Q: What is the starting design, and how does it sit on its target?

A: It is a nanobody modelled against the protein GrpE from Candidatus Woesebacteria. All structures here are predicted, and the binding outcomes are calculated from their interfaces, not measured.

Target sequence: MPKRKQKPDQEALILKNQLARALADYDNLSKRVERENAEMHIRVTARVVRQLLPVFDMVSDTQRHLKDAGLAMAMAQLIESLKALGIEQIKAEPGMAFDEALHEAVDSVDDEKRKAGEIVSVALSGWKFVEGPVIRHAKVVVRR

Starting nanobody: EVQLVESGGGLVQAGGSLRLSCVASGIPLSFLSLAWYRQPPGNERDWVATIDGDTTTYADSVKGRFTVSRDNAKNTLYLQMNSLEPEDTATYYCWDRLLEIWGQGTLVTVSS

Backbone model:
Amino acid sequence: MPKRKQKPDQEALILKNQLARALADYDNLSKRVERENAEMHIRVTARVVRQLLPVFDMVSDTQRHLKDAGLAMAMAQLIESLKALGIEQIKAEPGMAFDEALHEAVDSVDDEKRKAGEIVSVALSGWKFVEGPVIRHAKVVVRR
Amino acid sequence: EVQLVESGGGLVQAGGSLRLSCVASGIPLSFLSLAWYRQPPGNERDWVATIDGDTTTYADSVKGRFTVSRDNAKNTLYLQMNSLEPEDTATYYCWDRLLEIWGQGTLVTVSS
Repeated sequence: MPKRKQKPDQEALILKNQLARALADYDNLSKRVERENAEMHIRVTARVVRQLLPVFDMVSDTQRHLKDAGLAMAMAQLIESLKALGIEQIKAEPGMAFDEALHEAVDSVDDEKRKAGEIVSVALSGWKFVEGPVIRHAKVVVRR
Repeated sequence: EVQLVESGGGLVQAGGSLRLSCVASGIPLSFLSLAWYRQPPGNERDWVATIDGDTTTYADSVKGRFTVSRDNAKNTLYLQMNSLEPEDTATYYCWDRLLEIWGQGTLVTVSS
């Protein structure tokens, strides 16, 4: 057989190997893009929520005066909508241990009836992804 | 007007059991974010347990002994207290986070 036929076979093998590398690179890129899109979704969602939280806080403050059933139902629906986006309130209650990952201490008080490092009161609600990072730490007063 | 009314308190011996009720009026229970608190004599109110949807959480001091549940048809939140200890003696309150309202409280006394 002429050697020229072997040259086309060698070029086909080179192109085949180049194609295999390109397909592997495409697969790796595709997986990376999918991961980066998920991370971007978290970042964008957190940014939007952080802009809306002051509005929620104002509504919550107003409710302290009104104690209105209709507004409570509207707030419950908003909280449920946030859950659908994978967002929940951070647990912070008087008597709980302070957790630096979830809570921010904005003041401290002497209270001999509580253990040091316990939450005394909640100044501002915190919010986090259910399976993800904190959006805003709960702001709490702790026992010194 | 929304109101929370606790009942079921009383005197019980250590090791005994008691079930507290909190009846909500003026709003369906499903729209509330409810918790149990307690105030021991001469002390501040401490958090006991929360129910949020189907998720329940408990203070460490009561975990494994207390159970929170709800009956939406009766518009009632329950606190089942088992293996009671004298340290559980307190006035128990039902509280809603969204309205920031308290019930009147129900006294539980656990004797030695």

Numbering runs sequentially along each chain, not by an antibody scheme. Ile27 and Phe31 of CDR1 and Leu98 and Leu99 of CDR3 cover a nonpolar target helix running from Ala69 through Ala76. Glu100 of CDR3 pairs with the target's Arg64. Framework residues Tyr37 and Trp47 meet the target loop around Glu93, while Asp46 forms a salt bridge with the target's Arg114. This design is the first template, the best so far against which each mutant is compared.

Q: What does Leu99Phe/Ile101Phe do in CDR3?

A: It is expected to be a much weaker binder. Leu99 rests against the target's Lys67, Asp68 and Ala72, and Ile101 against Lys67. The mutant cannot be placed reliably, so crowding by the larger rings is only a guess.

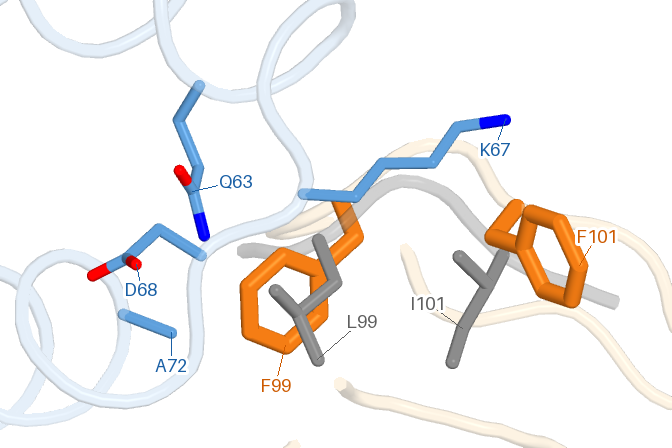
Leu99Phe/Ile101Phe near target Gln63, Lys67, Asp68 and Ala72, with old side chains gray, new ones orange and target residues blue. Each close-up shows one of several predicted models, with close polar atoms joined by dashes; only those that persist from model to model count as bonds in the text.

Q: And Ile27Phe/Asp52Met?

A: This mutant scores below the template. Ile27 touches the target's Ala69 and Met73, and Asp52 in CDR2 pairs with its Lys83. Methionine cannot make that salt bridge, but the mutant's position is too uncertain to blame either substitution.

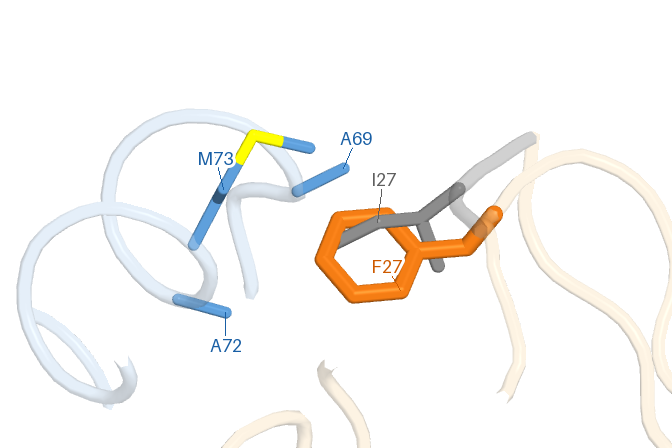
Ile27Phe beside target Ala69, Ala72 and Met73.

Q: How does Thr55Asp/Glu100Gln fare?

A: It is expected to be a much stronger binder and becomes the template. Thr55 in CDR2 has no steady partner, whereas Asp55 forms a salt bridge with the target's Lys91. Gln100 gives up the charge pairing with the target's Arg64 but still lies against it, keeps the backbone hydrogen bond to Lys67, and adds hydrogen bonds to Ser60 and its backbone. An amide can donate hydrogen bonds as well as accept them, which may suit this site. Either substitution could contribute.

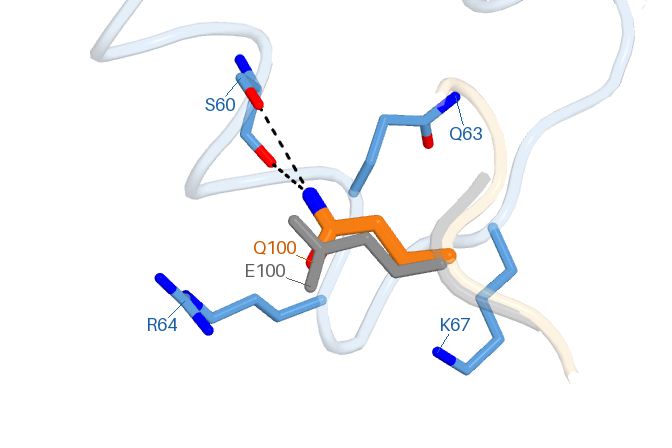
Glu100Gln among target Ser60, Gln63, Arg64 and Lys67.

Q: What about Thr57Gln/Arg97Tyr on that template?

A: A weaker binder is expected. Gln57 touches the target's Lys91 as threonine does, but Tyr97 trades arginine's salt bridge with the target's Glu93 for contact and a hydrogen bond with Gln89. Asp55 also loses its salt bridge, so the loss of charge pairing may explain the drop.

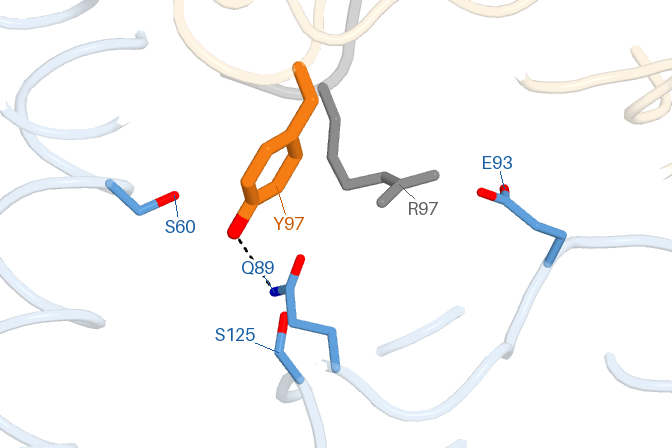
Arg97Tyr with target Ser60, Gln89, Glu93 and Ser125.

Q: What happens with Phe31Met/Ile101Asp?

A: It scores below the template. Phe31 spans the target's Met73 and Ala76, while Met31 reaches only Met73, suggesting that the ring covers this surface better. Asp101 still touches the target's Lys67 but forms no salt bridge. Asp55's salt bridge and Gln100's backbone hydrogen bond also disappear.

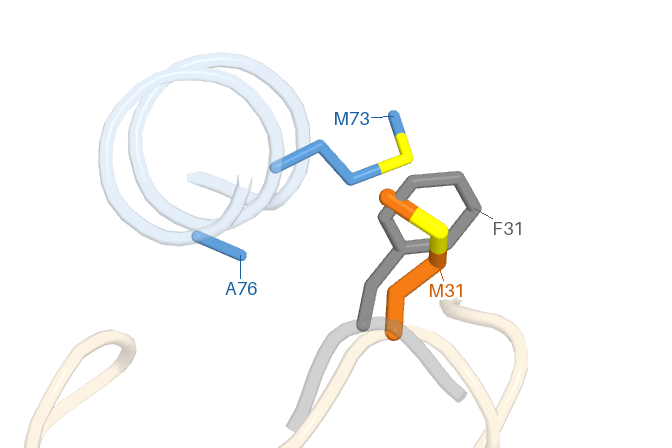
Phe31Met beside target Met73 and Ala76.

Q: And Asp55Glu/Thr57Arg in CDR2?

A: The mutant scores far below the template, where both positions meet the target's Lys91. Arginine might repel that lysine, or the longer glutamate might pair poorly with it, but no dependable arrangement emerges to distinguish these ideas.

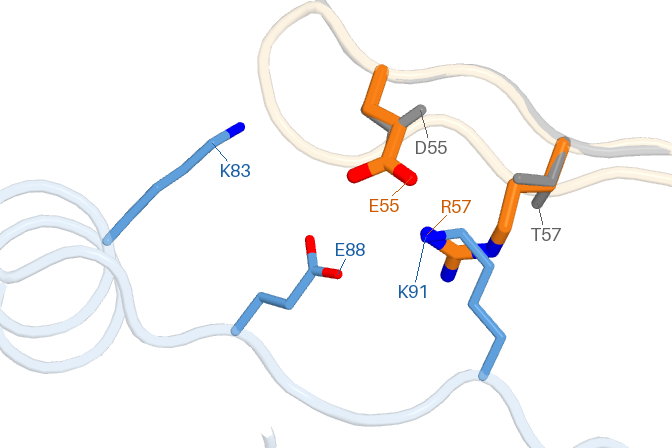
Asp55Glu/Thr57Arg laid onto the earlier design's pose, with target Lys83, Glu88 and Lys91.

Q: How does Thr57Trp/Leu98Ile compare?

A: It is expected to be a weaker binder. Trp57 keeps contact with the target's Lys91 and gains a hydrogen bond to Glu93, while the binder's Tyr37 loses its own. Leu98 touches the target's Ala72, Met75, Ala76 and Ile79 and makes a backbone hydrogen bond to Gln63. Ile98 retains only Ala72 and Met75, perhaps because branching nearer the backbone fits this patch less well.

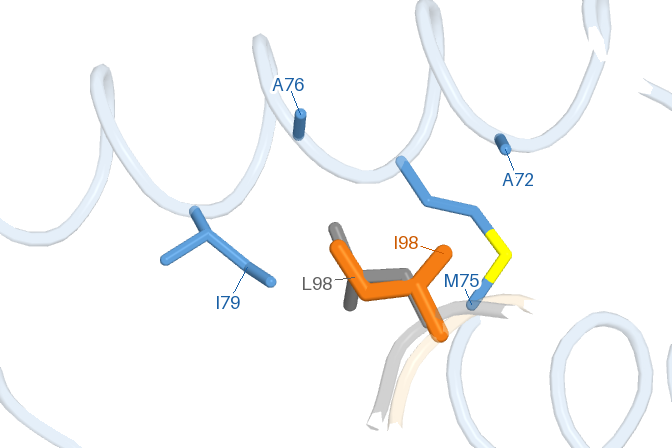
Leu98Ile against target Ala72, Met75, Ala76 and Ile79.

Q: What comes of Leu99Phe/Gln100Asp?

A: A much weaker binder is expected. The template uses these residues to engage the target from Ser60 to Ala72, and the mutant has no trustworthy placement. Both mutants carrying Phe99 behave this way, which casts suspicion on the ring without isolating it.

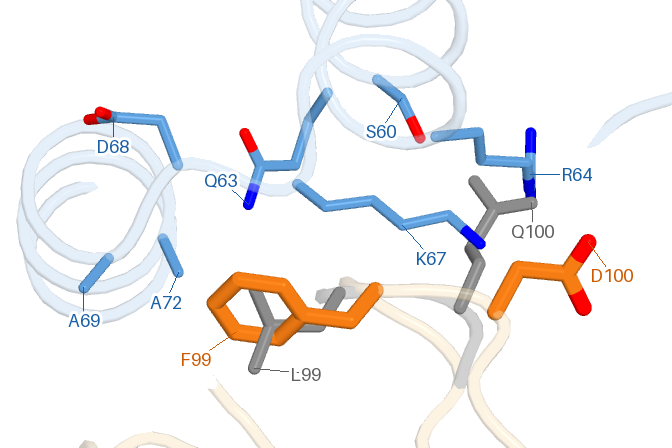
Leu99Phe/Gln100Asp near target Ser60, Gln63, Arg64, Lys67, Asp68, Ala69 and Ala72.

Q: And Thr56Ile/Gln100Glu?

A: This scores below the template. Position 56 in CDR2 has no steady target contact with either side chain. Glu100 restores the salt bridge with the target's Arg64 but loses the hydrogen bonds to Ser60. That suggests glutamine suits the site better than glutamate, although Ile56 could act indirectly.

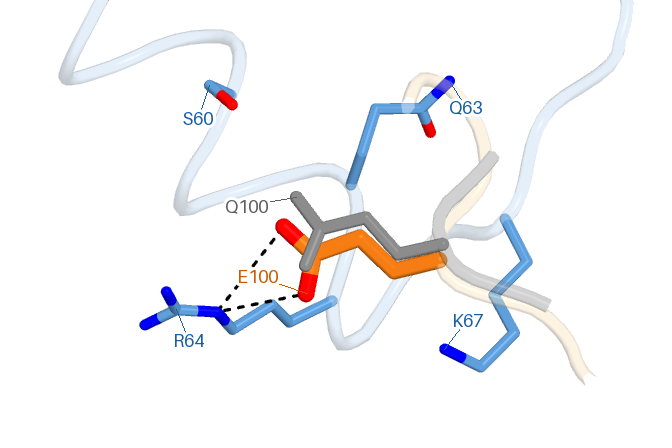
Gln100Glu among target Ser60, Gln63, Arg64 and Lys67.

Q: What does Leu34Met/Gln100Asp do?

A: It scores about level with the template, which stays in place. Neither residue at 34 in CDR1 steadily touches the target. Asp100 loses the hydrogen bonds to the target's Ser60 but gains a salt bridge with Lys67, possibly an even trade. Aspartate's tolerance here also points toward Phe99 as the trouble in Leu99Phe/Gln100Asp.

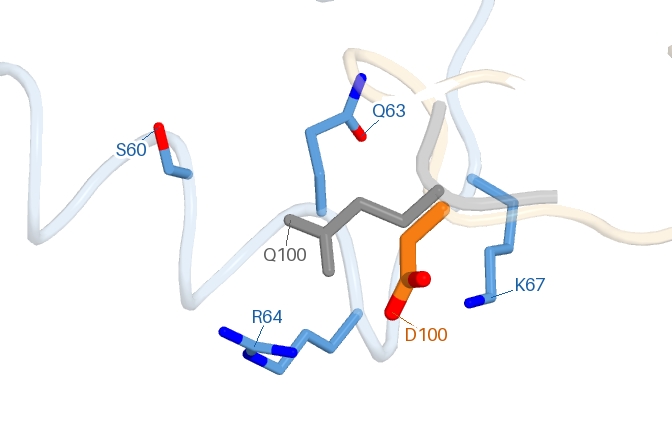
Gln100Asp among target Ser60, Gln63, Arg64 and Lys67.

Q: How about Asp52Asn/Leu98Asp?

A: It is expected to be a much weaker binder. In this template Asp52 only grazes the target's Lys83, so Asn52 has little contact to lose. Asp98, however, abandons leucine's whole nonpolar patch and just brushes the target's Gln63, while Gln100 lets go of Ser60. A short, charged side chain probably cannot replace leucine on that greasy surface.

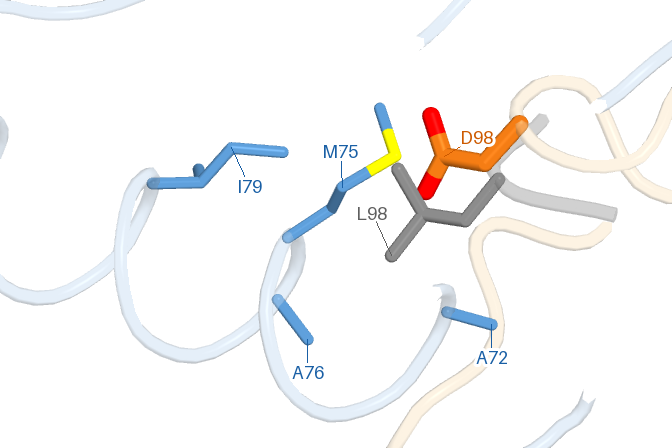
Leu98Asp with target Ala72, Met75, Ala76 and Ile79.

Q: What is the outcome for Phe31Gly/Leu99Pro?

A: It scores far below the template, and the nanobody shifts position. Gly31 has no side chain to cover the target's Met73 and Ala76, and Ile27 loses its helix contacts too. Pro99 moves to the target's Ser60, Gln63 and Met75, with a backbone hydrogen bond to Arg64. Removing the ring or constraining CDR3 could each drive the shift.

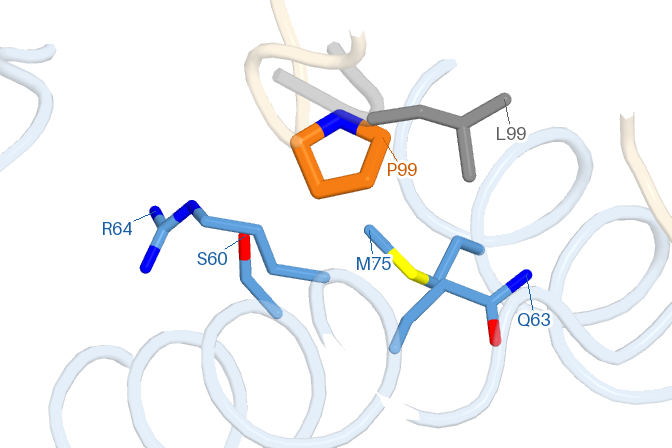
Leu99Pro with target Ser60, Gln63, Arg64 and Met75, the old binder laid onto the new pose.

Q: And Gly26Ala/Leu98Ala?

A: The mutant is expected to be a much weaker binder. Gly26 in CDR1 only skims the target's Ala69, whereas Leu98 is extensively engaged. Alanine is probably too small to replace it, though the mutant's placement is unresolved and Ala26 may contribute.

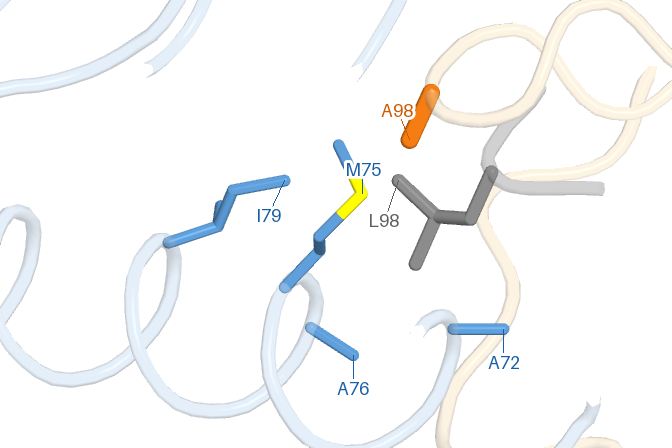
Leu98Ala with target Ala72, Met75, Ala76 and Ile79.

Q: How does Ser30Arg/Leu99Ile fare?

A: It scores above the template and replaces it. Neither serine nor arginine at 30 in CDR1 has a steady partner. Ile99 keeps the target's Lys67 and Ala72 but leaves Asp68, and neighboring Gln100 gains contact with the target's Gln63. Isoleucine may seat the loop better, but the contacts do not clearly explain the gain or assign the credit.

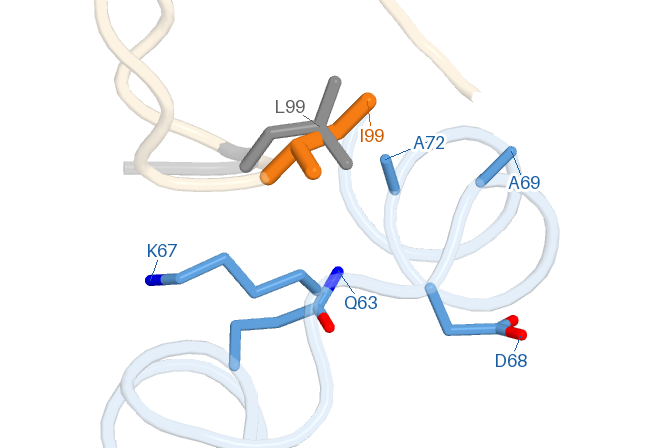
Leu99Ile near target Gln63, Lys67, Asp68, Ala69 and Ala72.

Q: What does Phe31Asn/Thr57Ser do to that template?

A: A weaker binder is expected. Ser57 still touches the target's Lys91, while Asn31 keeps Met73 but loses Ala76, just as Met31 does. Reduced coverage of the nonpolar helix is the likelier cause.

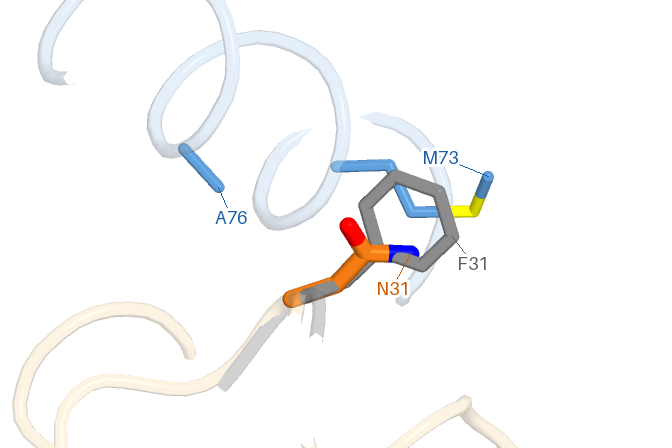
Phe31Asn beside target Met73 and Ala76.

Q: And Ile27Phe/Phe31Asn?

A: It scores far below the template, with the nanobody displaced. Phe27 touches the target's Ala72 instead of Ala69 and Met73, and Asn31 leaves Met73 and Ala76 to hydrogen-bond with Glu80 and Lys83. Leu98 loses its contact with the target's Ala72 and its hydrogen bond to Gln63. Since Asn31 with Ser57 causes no such shift, Phe27 probably adds to the disruption.

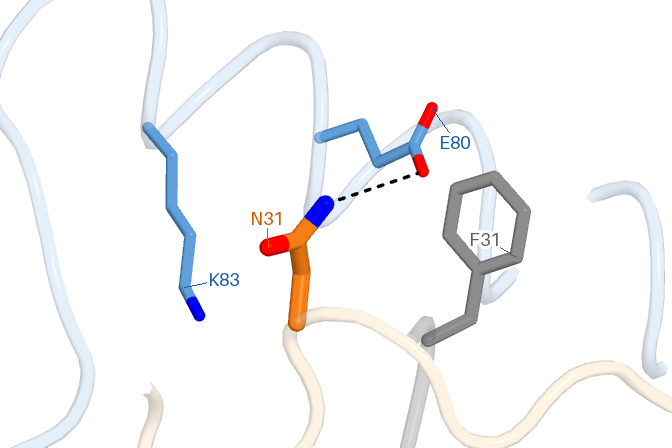
Phe31Asn with target Glu80 and Lys83, the old binder laid onto the new pose.

Q: Which design is best overall?

A: The one carrying Ser30Arg/Thr55Asp/Leu99Ile/Glu100Gln. It is expected to be a much stronger binder than the start, with moderate confidence in its predicted interface.

Final nanobody: EVQLVESGGGLVQAGGSLRLSCVASGIPLRFLSLAWYRQPPGNERDWVATIDGDDTTYADSVKGRFTVSRDNAKNTLYLQMNSLEPEDTATYYCWDRLIQIWGQGTLVTVSS

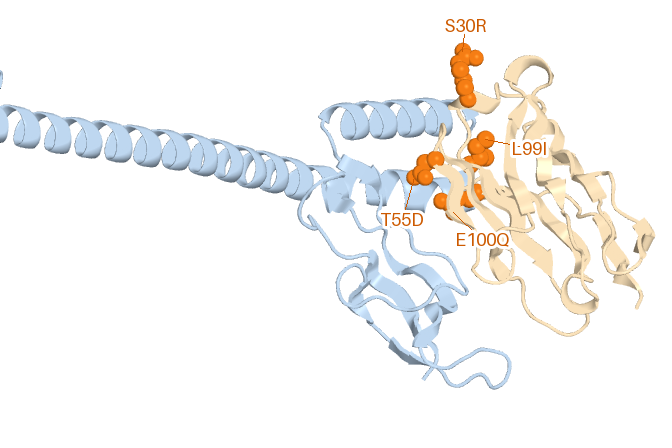
The whole final complex, with the target pale blue, the binder pale orange and side chains that differ from the start as orange spheres.

Q: What does this target want from a binder?

A: The predictions favor nonpolar coverage of the target helix from Ala69 to Ile79, using the binder's Leu98, aromatic Phe31, and aliphatic Ile27 and Ile99. Around that patch they favor polar partners: Asp55 for the target's Lys91, Arg97 for its Glu93, and Gln100 for its Ser60, with Asp100 a possible alternative. Tyr37, Trp47 and Asp46 supply framework contacts that no substitution tests.

The predictions disfavor shrinking, charging or reshaping Leu98, removing the ring at 31, placing phenylalanine at 27 or 99 or proline at 99, and replacing Arg97 with tyrosine. No mutant that changes Thr57 scores above its template. Because substitutions always come in pairs, these preferences are inferences, firmest where different mutants agree.